# A helical minibinder against an Aquimarina dehydrogenase

The starting design was a 66-residue minibinder that laid its second and third helices against a dehydrogenase from Aquimarina, or possibly one domain of it.

Target sequence: MNKEIIQCITDFIKGGDESNLDKLNKVLHNEYRNIQSGFFSEKGLFIIDKEKYLTLIRENTFGGIPRTMKINLIEINGDIAYAKIVLESEKMVFNSLITLIKENENWYIIGNYPHFDYKAE

Starting binder sequence: MSVSEYAERVKNSEPLSEEEKRELFREAFRVADQAKRSGDEEDREEGEELEDALLPAAARFYFNKR

The two are predicted to dock like this:
Amino acid sequence: MNKEIIQCITDFIKGGDESNLDKLNKVLHNEYRNIQSGFFSEKGLFIIDKEKYLTLIRENTFGGIPRTMKINLIEINGDIAYAKIVLESEKMVFNSLITLIKENENWYIIGNYPHFDYKAE
Amino acid sequence: MSVSEYAERVKNSEPLSEEEKRELFREAFRVADQAKRSGDEEDREEGEELEDALLPAAARFYFNKR
């Protein structure tokens, strides 16, 4: 059902935006990976696991900026799901593919494949 | 410059100008990426350690400035 998946994604995004470590810890799978090609103008493969992400949030390196969310697609294949979302803050746009896994009747965020950059001026 | 020297420069990068930080980060990310692709396990571990120091510094620079 899409409601549980939408709620899981919402908690993930709000947890990050609000720097809510407890919420993030609950919705992130232990094997969570953020995987992206590039980081702004820097090239390379960047992998941020759950512990690194929580650390970046805890240290106020990430988070603290409200973003609106639009979900453009949700697909469910058994205990796997994925969604395409757009997040927008005052200065930035984020395009993410988010992956989820169902374990013990609960959905968890297990992957995020983002691209983000400054808005056009 | 060695991987460990880049890690030290990244840790001490706060007083650098915007242009100096951008050049340092570009060089450091490239070196970390190369080390992570090495066939040598020790090189890969060093590359991961540099990236671990580099991501917070670069994120503070890019998110705080924009």
């Amino acid at each position: 059902m899409n409601k549980e998946i939408i709620q899981c994604i919402t908690d993930f995004i709000k947890g990050g935006d609000e720097s809510n470590l407890d919420k993030l810890n609950k919705v992130l799978h232990n094997e969570y990976r953020n995987i992206q090609s590039g980081f702004f103008s820097e090239k390379g493969l960047f992998i941020i696991d759950k512990e690194k992400y929580l650390t970046l949030i805890r240290e106020n390196t990430f988070g603290g900026i409200p973003r609106t969310m639009k979900i453009n697609l949700i697909e469910i294949n058994g205990d796997i799901a994925y969604a395409k979302i757009v997040l927008e803050s005052e200065k930035m746009v984020f395009n993410s593919l988010i992956t989820l896994i169902k374990e013990n009747e609960n959905w968890y965020i297990i992957g995020n494949y983002p691209h983000f950059d400054y808005k056009a001026e | 410059m060695s991987v460990s020297e880049y890690a030290e420069r990244v840790k001490n990068s706060e007083p650098l100008s915007e242009e100096e930080k951008r050049e340092l980060f570009r060089e450091a990310f490239r070196v970390a990426d190369q080390a992570k692709r090495s066939g040598d396990e020790e090189d890969r571990e060093e590359g991961e350690e540099l990236e671990d120091a580099l991501l917070p510094a670069a994120a503070r620079f890019y998110f705080n400035k924009r």

Helix 2 met the target's loop and strand between Phe39 and Phe46. Helix 3 ran past target Ile48, Lys52 and Leu56, ending near target Phe39, Phe40 and Phe62. All structures here were computed, and every binding effect is a prediction rather than a measurement. All mutations were in the binder.

## The two helices and the target's aromatic surface

Round 1 introduced F29A+E51S+R60D, and the design ranked worse. Binder Phe29 had rested on target Phe39, Glu42 and Phe46, binder Glu51 on Phe46, and binder Arg60 on Thr61. Shorter side chains may have left these surfaces uncovered, but the variant had no reliable pose to inspect.

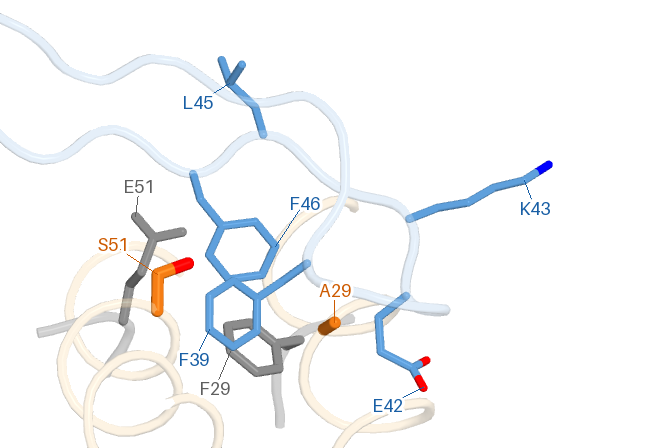
F29A and E51S near target Phe39, Glu42 and Phe46, with old side chains gray, new ones orange and target residues blue. These views use one predicted model apiece and draw its polar contacts as dashes; a bond that most other predictions lack is treated as absent in the text.

F63L, in round 2, left the ranking about level. Binder Phe63 had nestled among target Phe39, Phe40, Phe62, Met92 and Phe116. Leucine kept the hydrophobic character, though its placement was uncertain, and the starting design was retained.

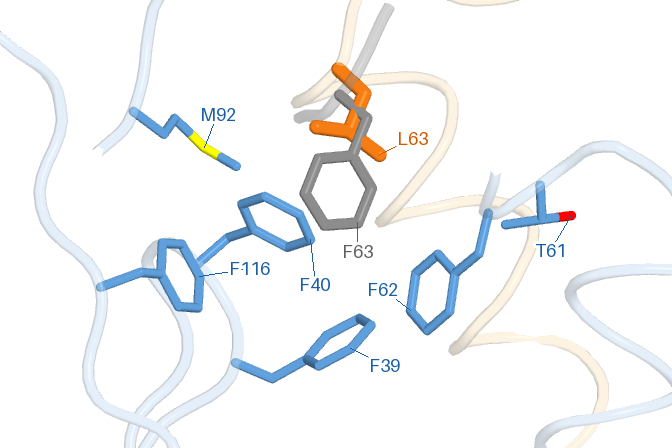
F63L among target Phe39, Phe40, Phe62, Met92 and Phe116.

Round 3 combined R22E+F25L+F29Y for a predicted loss. Binder Arg22 and Phe25 had only grazed target Glu42. A new negative charge near that glutamate, or a hydroxyl near target Phe39 and Phe46, could have been unfavorable, but no dependable pose emerged.

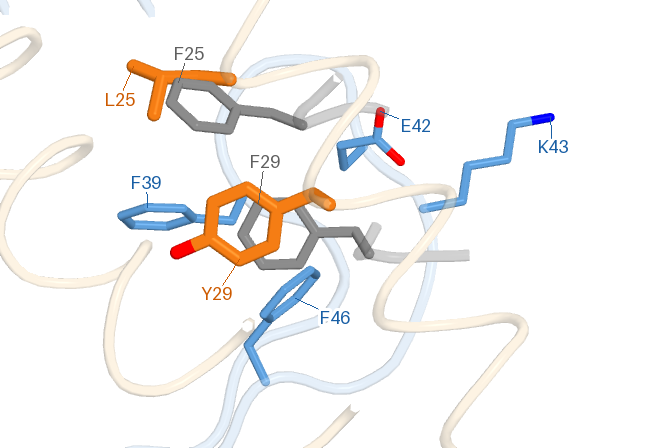
F29Y and F25L near target Phe39, Glu42 and Phe46.

With F29T+A32M+A58M in round 4, the modelled interface improved greatly. Binder Thr29 kept only the contact with target Phe46, which Met32 also reached where alanine had made no steady contact. Binder Met58 extended alanine's contact with target Phe39 to Glu42 and Phe46. Nearby, binder Phe25 settled on target Glu42, binder Arg26 formed a backbone hydrogen bond with it, and binder Asp33 met target Gly44.

Flexible methionines suit aromatic faces, and they plausibly filled space freed by the smaller residue at 29, although no mutation could be credited separately. This became the best design so far.

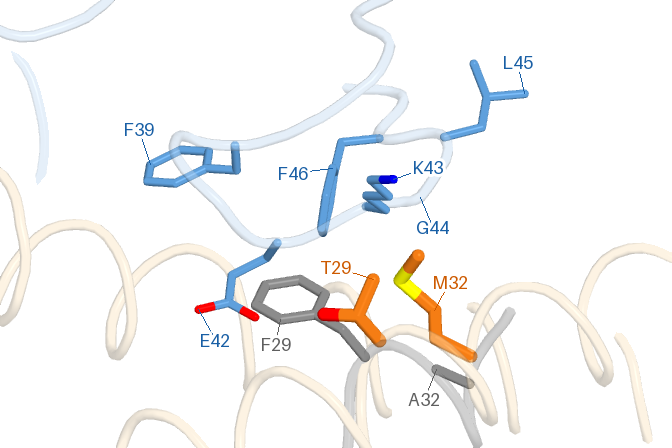
F29T and A32M beside target Phe39, Glu42 and Phe46.

## Helix 3 and the binder's tail

Round 5 tested A59L, which ranked far worse. Binder Ala59 had touched target Phe62, whereas leucine reached Phe39, Leu56 and Thr61. Binder Phe63 picked up target Phe94, but binder Pro56 lost target Leu56 and Thr61. The larger side chain probably acted as a wedge, displacing its neighbors.

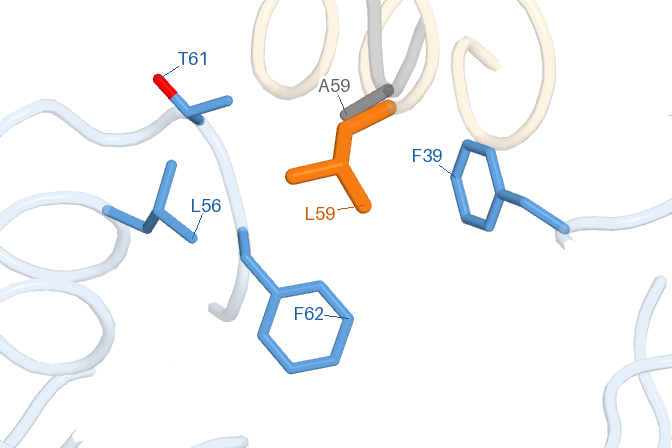
A59L amid target Phe39, Leu56, Thr61 and Phe62.

K36F+E51F+F63W brought a large predicted loss in round 6. Binder Lys36 had hydrogen-bonded to the backbone of target Leu45. Binder Glu51 by then bonded to the backbone of target Ile47 and formed a salt bridge with Lys52. Phenylalanine side chains can do neither, and tryptophan may have crowded the hydrophobic site around binder position 63. The variant could not be placed reliably.

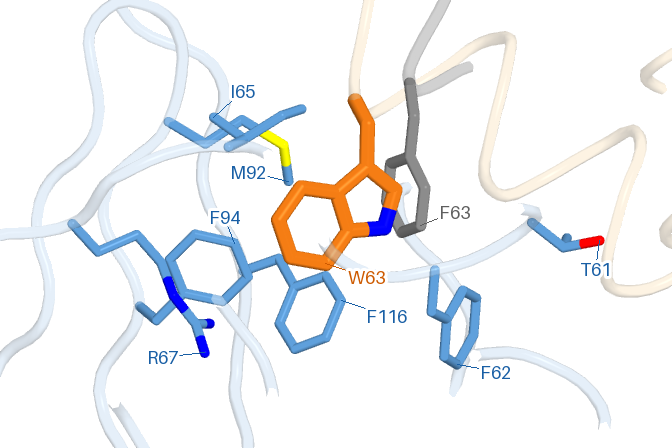
F63W near target Phe62, Met92, Phe94 and Phe116.

After R60N in round 7, the binder was much less likely to bind, by the model. Binder Arg60 had no steady contact in the best design so far. Asparagine brushed target Thr61, while binder Pro56 lost its contact there. These small shifts did not explain so large a drop.

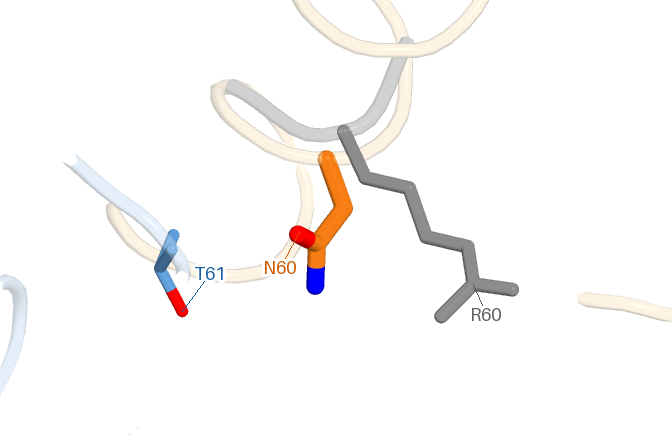
R60N beside target Thr61.

In round 8, E51D+L55V+F63Y made the modelled interface deteriorate sharply, leaving no trustworthy pose. Binder Leu55 had covered target Phe39, Phe46 and Ile48. Valine and aspartate both shortened contacting side chains, while tyrosine added a hydroxyl in hydrophobic surroundings. Any of these could have contributed.

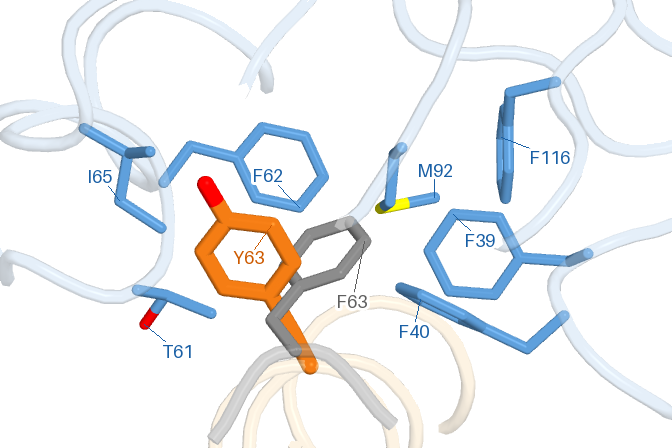
F63Y among target Phe39, Phe40, Phe62 and Met92.

Round 9, Y62T+F63M+K65V, ranked far worse. Binder Tyr62 had lain against target Phe39, Phe40 and Glu42, hydrogen-bonding to Ser41, Glu42 and, through backbone, Tyr118. Threonine only skimmed Phe39 and Tyr118. Binder Met63 left the phenylalanine cluster for target Ile65, and binder Val65, like the lysine before it, made only glancing contacts.

New contacts with target Phe40 and Met92 appeared, but helix 2 lost contacts with target Glu42, and the salt bridge from binder Glu51 broke. Removing both rings seemed to have unseated the binder.

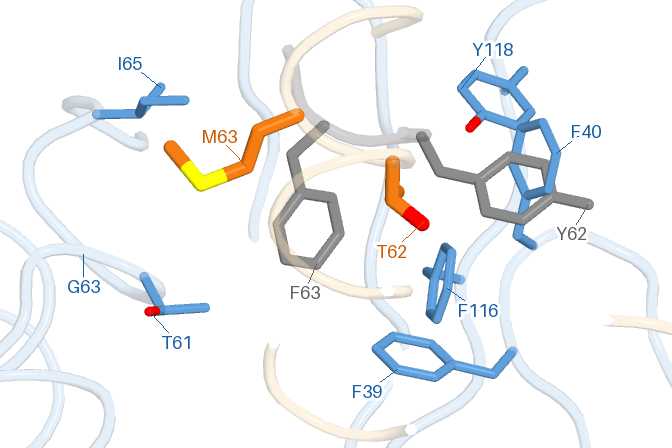
F63M and Y62T near target Phe39, Phe40, Ile65 and Tyr118.

Round 10 made the single mutation A59G, a predicted gain. Where alanine had packed against target Phe62, glycine only brushed Phe39, Thr61 and Phe62. However, binder Thr29 gained target Glu42, binder Leu55 gained Leu56, and binder Arg60 regained Thr61, though Glu51 lost its salt bridge.

Glycine usually destabilizes a helix, but here removing a methyl group may have let the helix settle closer, consistent with leucine's opposite effect. This variant became the best design so far.

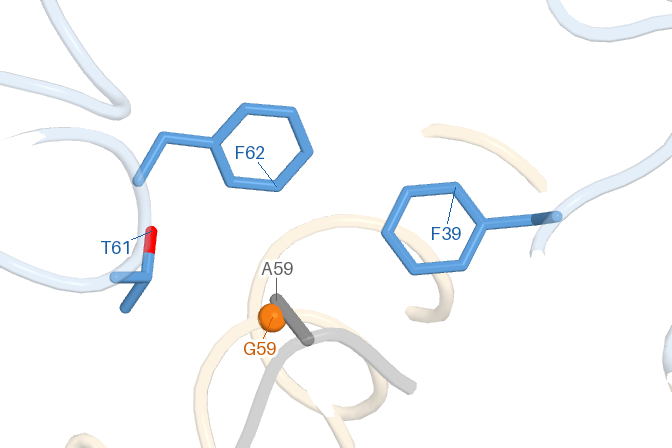
A59G facing target Phe39, Thr61 and Phe62.

## The target strand around Phe46

E51D alone, in round 11, produced a large predicted loss. Binder Glu51 had leaned on target Phe46 while hydrogen-bonding to the backbone of Ile47. Aspartate kept the charge but may have been too short to do both, though no reliable pose confirmed this.

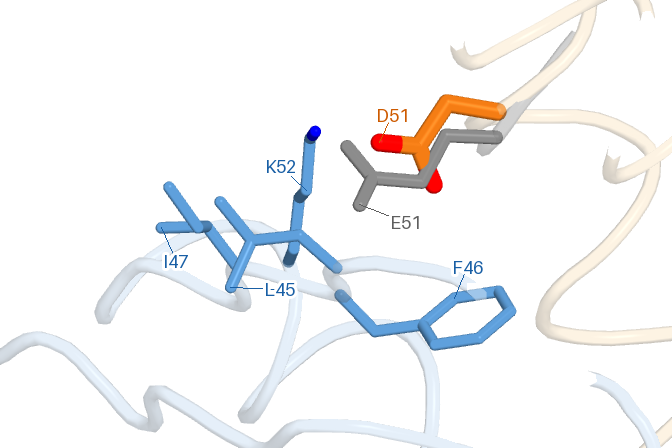
E51D beside target Leu45, Phe46, Ile47 and Lys52.

Round 12 tried E51Q, and the design ranked far worse. Glutamine preserved the length and the contact with target Phe46, but its hydrogen bond went to the backbone of Leu45 instead of Ile47. An amide can donate hydrogen bonds, whereas a carboxylate only accepts them. Together, these rounds suggested that both reach and charge mattered.

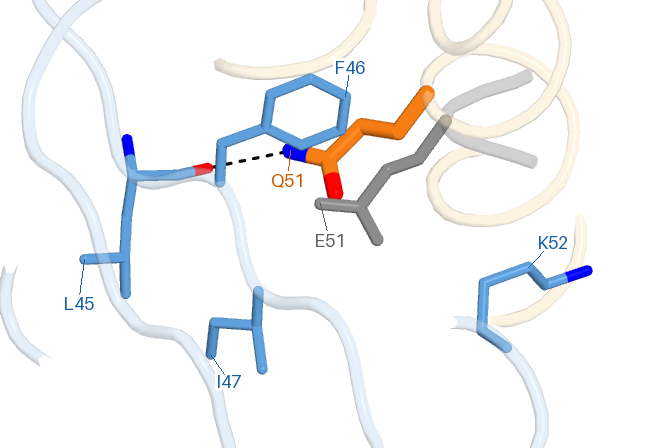
E51Q beside target Leu45, Phe46, Ile47 and Lys52.

## The target loops and the hydrophobic center

With T29S+R60N+K65L in round 13, the modelled interface deteriorated badly. Binder Thr29 had touched target Glu42 and Phe46, and binder Arg60 target Thr61. Binder Lys65 had come to lie along target Thr61, Phe62 and Ile65, hydrogen-bonding to the backbone of Gly63, a bond leucine's side chain cannot make. The pose was uncertain, and R60N had already ranked poorly alone, so the other mutations' effects stayed unresolved.

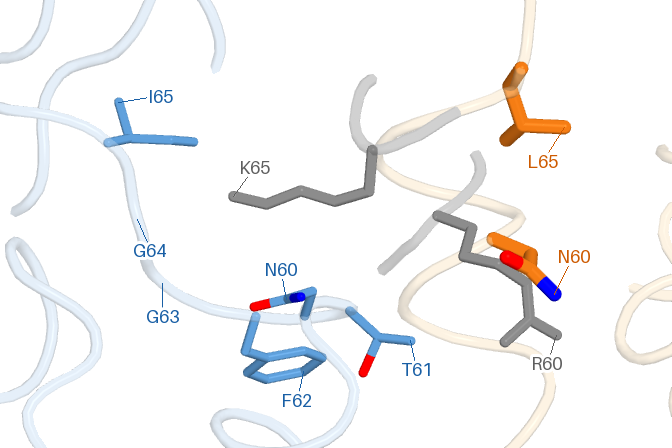
K65L and R60N near target Asn60 through Ile65, with the variant overlaid on the earlier design's pose.

Y62K, in round 14, left the binder far less likely to bind, by the model. Binder Tyr62 had combined ring packing on target Phe39, Phe40 and Tyr118 with hydrogen bonds to Ser41 and Glu42. Lysine found no dependable pose, suggesting that a positive charge near target Glu42 could not replace the ring and hydroxyl.

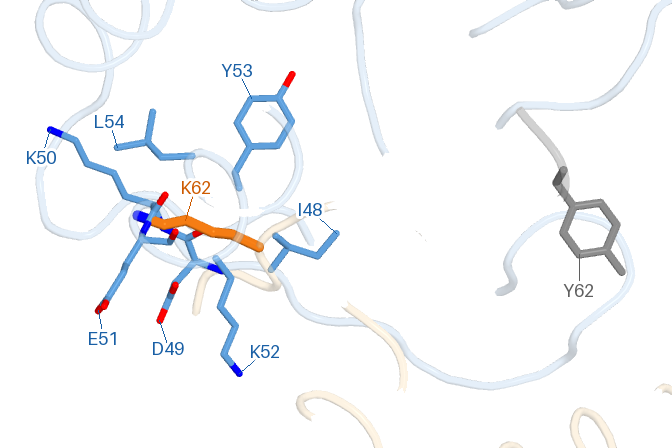
Y62K with target Ile48 through Leu54, the variant overlaid on the earlier design's pose.

Round 15 introduced L55N, a large predicted loss. Binder Leu55 had sat among target Phe39, Phe46, Ile48 and Leu56. Asparagine is similar in size, but burying its polar amide there would probably be costly. Its position could not be established.

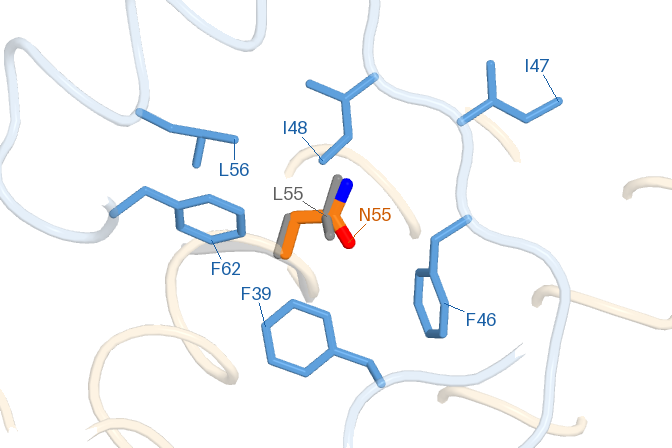
L55N near target Phe39, Phe46, Ile48 and Leu56, with the variant overlaid on the earlier design's pose.

F25H+L55N+F63L ranked far worse in round 16, without a credible pose. The mutations replaced binder Phe25 against target Glu42, along with the hydrophobic contacts of binder Leu55 and Phe63. Since L55N alone had caused a large predicted loss, the result said little about the other two.

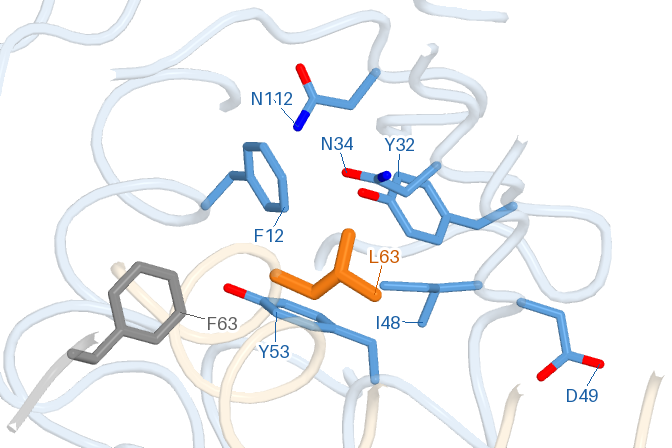
F63L with target Phe12, Tyr32, Ile48 and Tyr53, the variant overlaid on the earlier design's pose.

## The interface as a whole

The best design overall came from round 10 and carried F29T+A32M+A58M+A59G. It ranked far better than the start, with a confidently predicted interface.

Final binder sequence: MSVSEYAERVKNSEPLSEEEKRELFREATRVMDQAKRSGDEEDREEGEELEDALLPAMGRFYFNKR

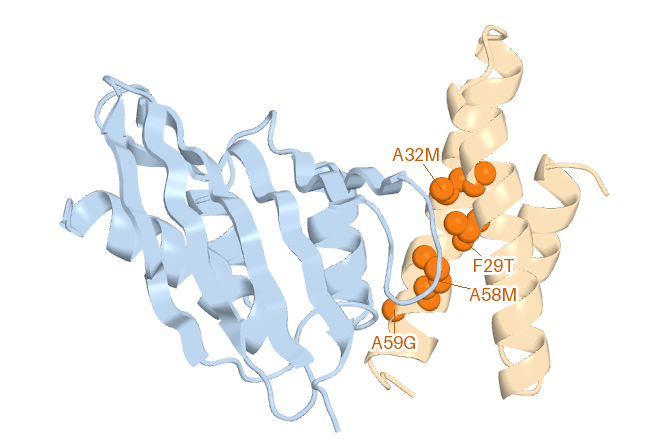
The final complex, with the target pale blue, the binder pale orange and side chains that differ from the start as orange spheres.

The predictions favored hydrophobic cover for target Phe39 and Phe46, supplied by binder Leu55 and the jointly introduced Thr29, Met32 and Met58. They favored glycine at binder position 59, glutamate at 51 to reach the target's Ile47 backbone, and tyrosine at 62 to combine packing with hydrogen bonds. Arginine was preferred to asparagine at 60, for unclear reasons. Binder Phe63 filled the target's phenylalanine cluster, although leucine had ranked similarly in the starting design.

The changes to avoid, by the model, were bulk at binder position 59, a polar amide at 55, a shorter or neutral substitute for Glu51, and loss of the ring at 62.